Engineer: How does a small helical binder cover a long hydrophobic strip bordered by acidic and basic side chains? That is the problem posed by the exodeoxyribonuclease 7 small subunit from Alphaproteobacteria.

The target sequence: MPRDDSSDIPADIRTMTFERALEDLEEIVRRLESGEVSLEESIATYTRGTQLKRHCEAKLESAREQVERIELRGGTVTAVPIQPD

The starting minibinder, 93 residues long: SEESSEEEEELQREINKIKLAMVKQLSKNIQEIKELYESLRPLIFKLLEELEENGVDVEDLREAAEKTFVKSVATMDEILKRLKDLEEKLKAQ

Analyst: It has to fit the nonpolar surface while accommodating the charges alongside. Here the binder's first helix runs from target L39 past Y46 and K53 to I70, and its second lies along target F18 to E33. All structures and outcomes here come from computational prediction, assessed at the interface, and none is measured.

Engineer: Binder N29, in the first helix, rests against target K53. What does N29S do?

Analyst: The variant is level with the start by the score, so asparagine stays. Serine still reaches target K53, which may be enough in this setting.

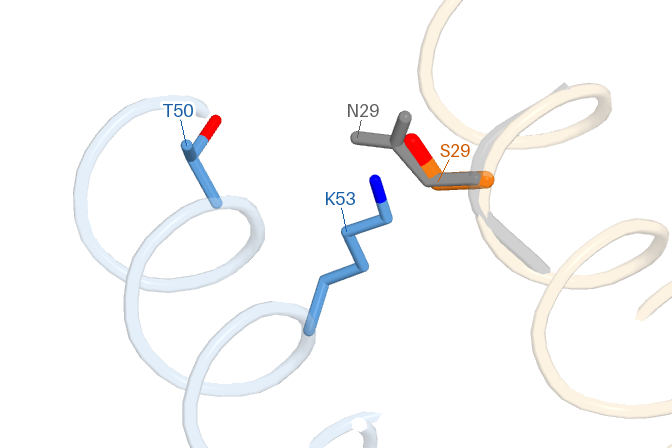
N29S beside target T50 and K53, with the old side chain gray, the new one orange and target residues blue. Here and below, any dashes link polar atoms that lie close in one sampled model; the text follows the consensus of the predictions, so the two can differ.

Engineer: Further along that helix, binder L36 lies against target E57 and L60. What about L36T?

Analyst: It is predicted to boost binding and becomes the running best. Threonine keeps both contacts and adds a hydrogen bond to target E57, while binder E32 no longer sits close to that like charge. A side chain with both a hydroxyl and a methyl probably suits this boundary between polar and nonpolar surface.

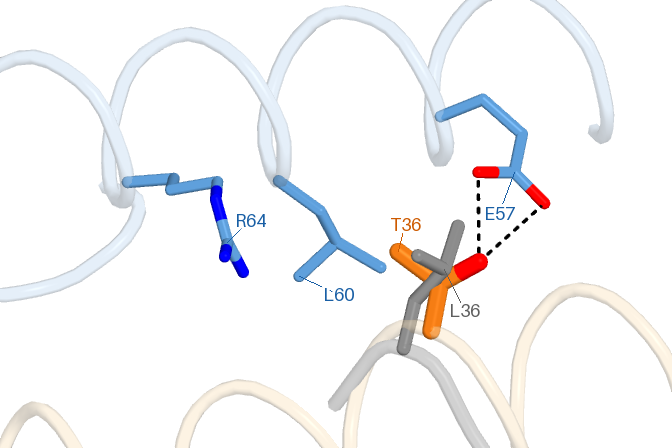
L36T with target E57, L60 and R64.

Engineer: With T36 in place, binder N29 still touches target K53. How does N29S fare now?

Analyst: It underperforms in silico by a wide margin. Serine keeps its contact, but the binder loses the E32 salt bridge to target K53 and the hydrogen bonds from T36 to target E57 and from K19 to the target V37 backbone. Binder E32 also nears target E57 again. Asparagine may help support this polar network.

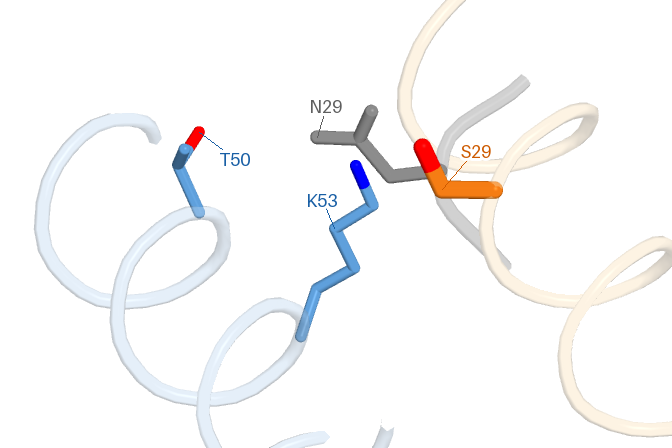
N29S near target T50 and K53.

Engineer: And N29D, putting an acid in place of the amide that meets target K53?

Analyst: Predicted binding is essentially unchanged, and N29 remains. Aspartate forms a salt bridge with target K53, but binder T36 loses its hydrogen bond to target E57. The gain and loss may cancel.

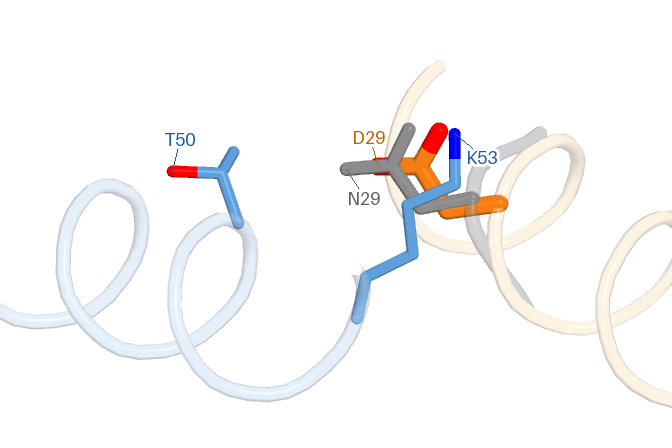
N29D alongside target T50 and K53.

Engineer: Binder I44, also in the first helix, only grazes target V67 and I82. Does I44V matter?

Analyst: Hardly, by the score, so it is not kept. Valine just brushes target V67, and binder L40 trades target L60 for A63. The position seems too peripheral for one methyl group to count.

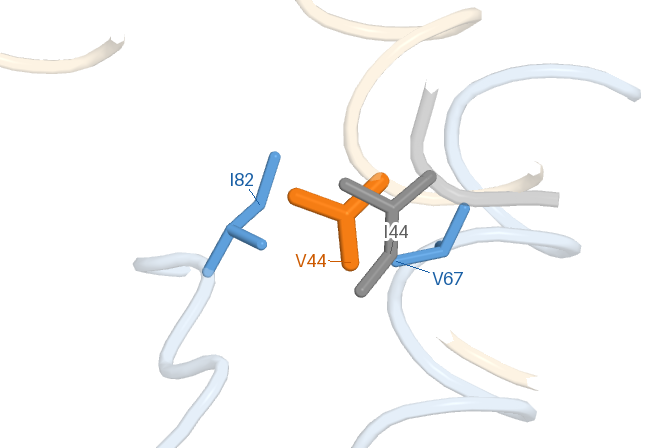
I44V with target V67 and I82.

Engineer: What if binder N29, against target K53, takes a positive charge through N29R?

Analyst: That is predicted to diminish binding sharply. The model cannot place this variant with confidence, so there are no reliable contacts to interpret. A bulky cation beside a lysine could be unfavorable, but that is only an inference.

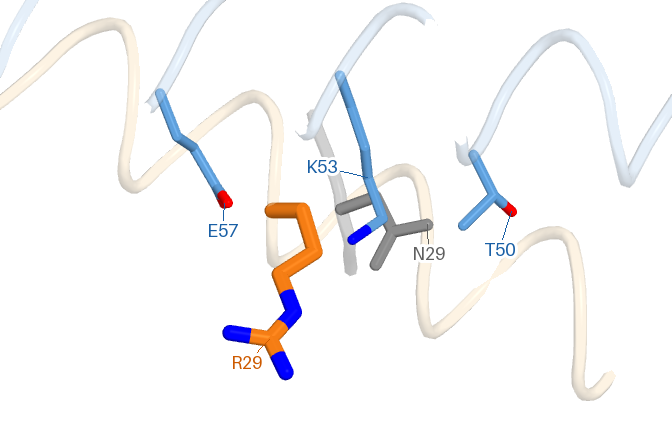
N29R with target T50, K53 and E57.

Engineer: In the second helix, binder R82 lies against target E33 and forms a salt bridge with it, but is also near the like charge of target R30. What comes of R82A?

Analyst: The variant is far inferior by the score. Alanine makes only glancing contact with target V29 and E33. The arginine's ion pair and packing apparently outweigh any repulsion, so it stays.

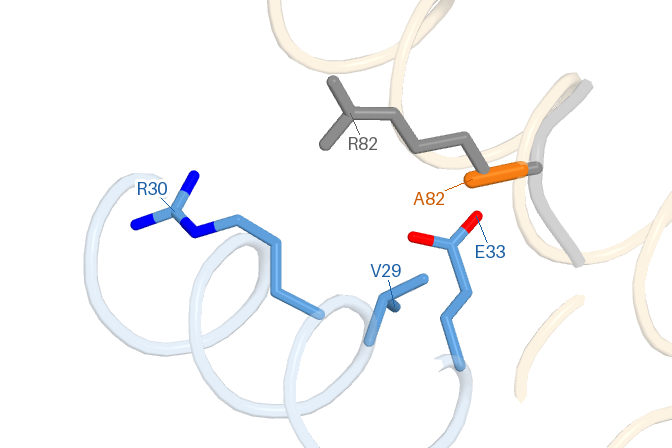
R82A facing target V29, R30 and E33.

Engineer: Binder L40, in the first helix, sits against target L60 and R64. How does L40F compare?

Analyst: It underperforms the running best in silico. Phenylalanine touches target A63, R64 and V67 but leaves L60. The rigid ring probably fits this stretch less well than leucine does.

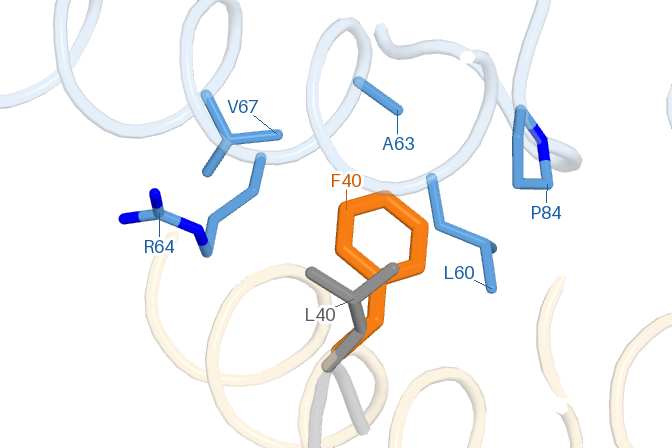
L40F among target L60, A63, R64, V67 and P84.

Engineer: Binder L61, in the second helix, contacts target I82. What happens with L61I?

Analyst: The score shows no real difference, and leucine is retained. Isoleucine has no consistent contact with the target, suggesting that this touch near the target's tail contributes little.

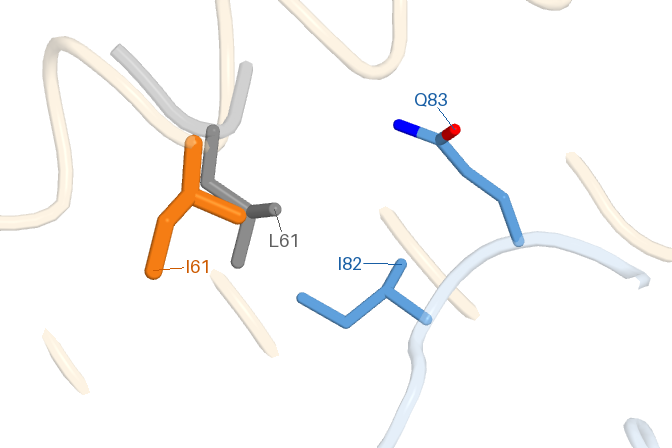
L61I near target I82 and Q83.

Engineer: Binder M22, in the first helix, nestles against target S42, I43 and Y46. And M22K?

Analyst: A steep drop in binding is predicted. Lysine keeps only target Y46, and the binder shifts. Binder Q25 leaves target Y46, and binder K19 and T36 lose their hydrogen bonds to the target. This largely nonpolar patch probably accommodates a charge poorly.

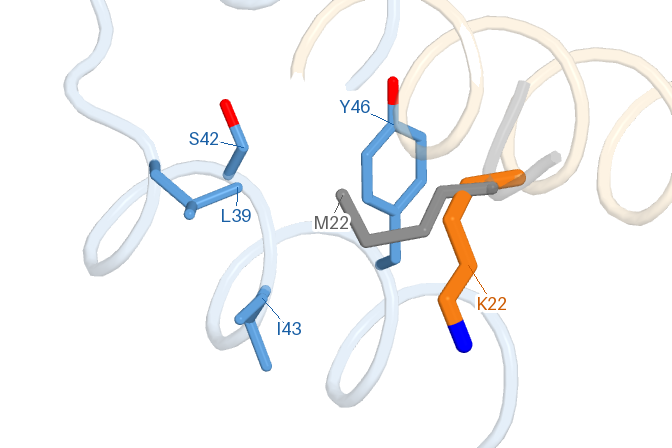
M22K with target L39, S42, I43 and Y46.

Engineer: One turn along, binder Q25 also leans on target Y46. What does Q25H give?

Analyst: This variant is superior by the score, making L36T/Q25H the running best. Histidine stays against target Y46 and adds a hydrogen bond to it, while binder L26 gains contact with target G49. The imidazole likely suits tyrosine because it offers a flat face and polar nitrogens together.

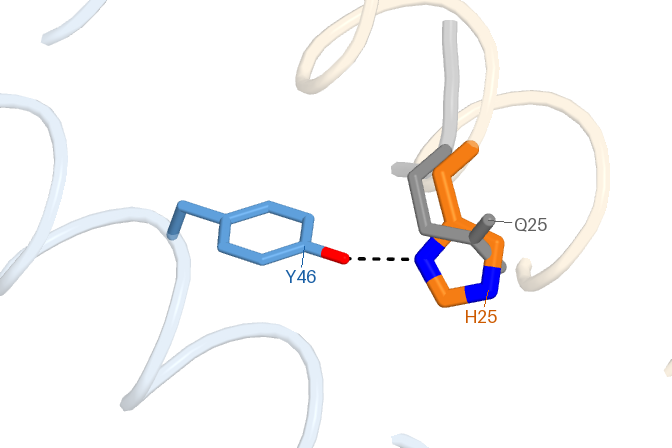
Q25H next to target Y46.

Engineer: Binder S72, in the second helix, only skims target F18, E19 and L22. What about S72R?

Analyst: It performs about equally in silico and is left out. Arginine settles against those same target residues and forms a salt bridge with E19. The added contacts do not explain the flat result.

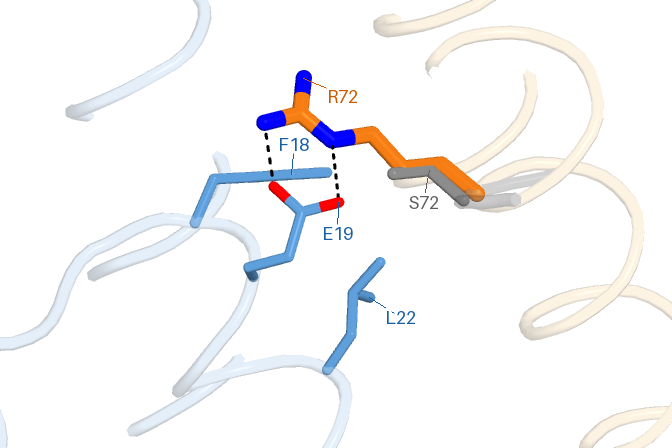
S72R with target F18, E19 and L22.

Engineer: In the running best, binder K19 in the first helix makes only light contact with target V37 and S42. How does K19R do?

Analyst: Binding is predicted to hold steady, so lysine stays. Arginine donates a hydrogen bond to the backbone of target V37, in a loop. Lysine makes that bond in some earlier models, so arginine may offer little that is new.

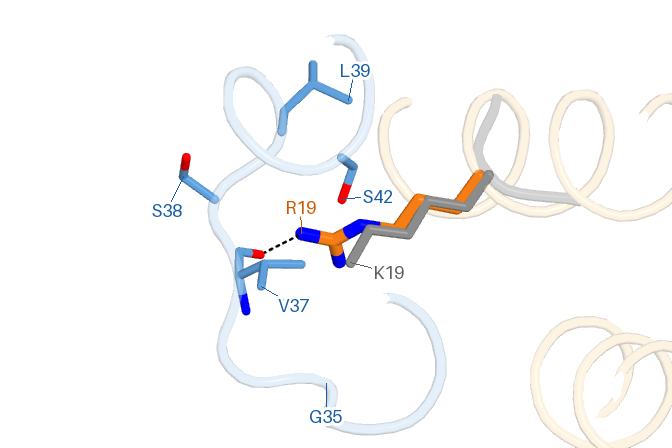
K19R near target G35, V37, S38, L39 and S42.

Engineer: Toward the other end of that helix, binder K46 scarcely reaches target E71. And K46R?

Analyst: It ties with the running best by the score and is not carried forward. Arginine makes a salt bridge with target E71, but water may compete too well at this edge for the pair to add much.

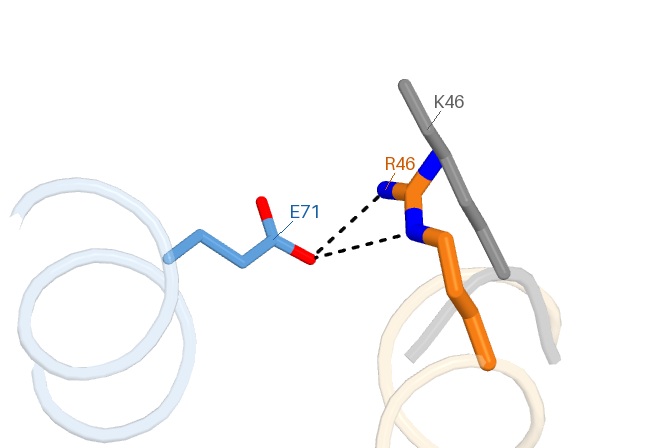
K46R opposite target E71.

Engineer: Now that both H25 and T36 are present, what does N29S do where the binder's asparagine meets target K53?

Analyst: It is markedly inferior by the score. Serine still touches target K53, but binder E32 loses its salt bridge there, binder T36 its hydrogen bond to target E57, and binder L43 its contact with target R64. Both serine variants carrying T36 lose that salt bridge, whereas the neutral one with L36 keeps it, as does the aspartate variant. The cost of serine therefore seems to depend on whether the neighboring ion pair survives.

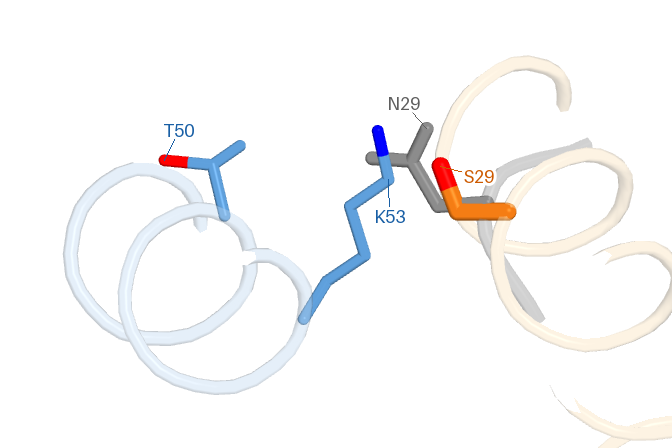
N29S with target T50 and K53.

Engineer: Binder M22 still lies against target S42, I43 and Y46. What is the effect of M22V?

Analyst: In silico it is on a par with the running best, and methionine stays. Valine keeps target S42 and Y46 but not I43. Binder H25 moves its hydrogen bond to target T50, binder R82 gains a salt bridge with target E26, and binder I15 and L26 lose their target contacts. Set beside lysine, this suggests that nonpolar character matters more here than length.

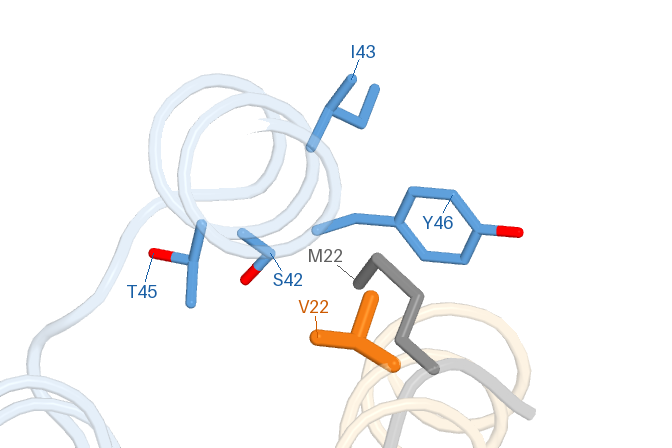
M22V with target S42, I43, T45 and Y46.

Engineer: Which design comes out best overall?

Analyst: The one carrying L36T/Q25H. It far outperforms the start in silico, and its interface is predicted with confidence.

Its sequence: SEESSEEEEELQREINKIKLAMVKHLSKNIQEIKETYESLRPLIFKLLEELEENGVDVEDLREAAEKTFVKSVATMDEILKRLKDLEEKLKAQ

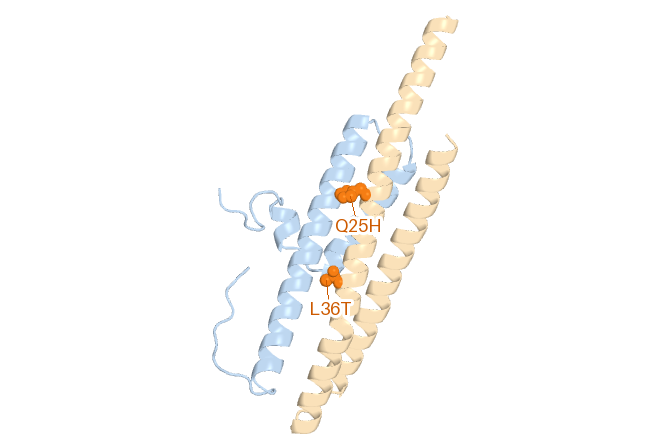
The whole final complex, with the target pale blue, the binder pale orange and the side chains that differ from the start as orange spheres.

Engineer: So what does this target want from a binder?

Analyst: The predictions favor a nonpolar core with well-placed polar partners beside it. On the binder, that means methionine or valine at 22, facing target Y46, and leucine at 40, against target L60 and R64. Binder I30, I33, Y37, M76, I79, L83 and L86 cover much of the remaining hydrophobic surface, though no variant tests them.

Around that core, the models favor binder H25 for target Y46, binder T36 for target E57 and L60, and binder R82 for target E33. At target K53, they favor asparagine or aspartate at binder position 29, with the salt bridge from binder E32 intact.

They argue against lysine at binder position 22, phenylalanine at 40, alanine at 82 and arginine at 29, and against serine at 29 once T36 is present. Extra salt bridges or hydrogen bonds from arginines at binder positions 19, 46 and 72 bring no clear predicted gain.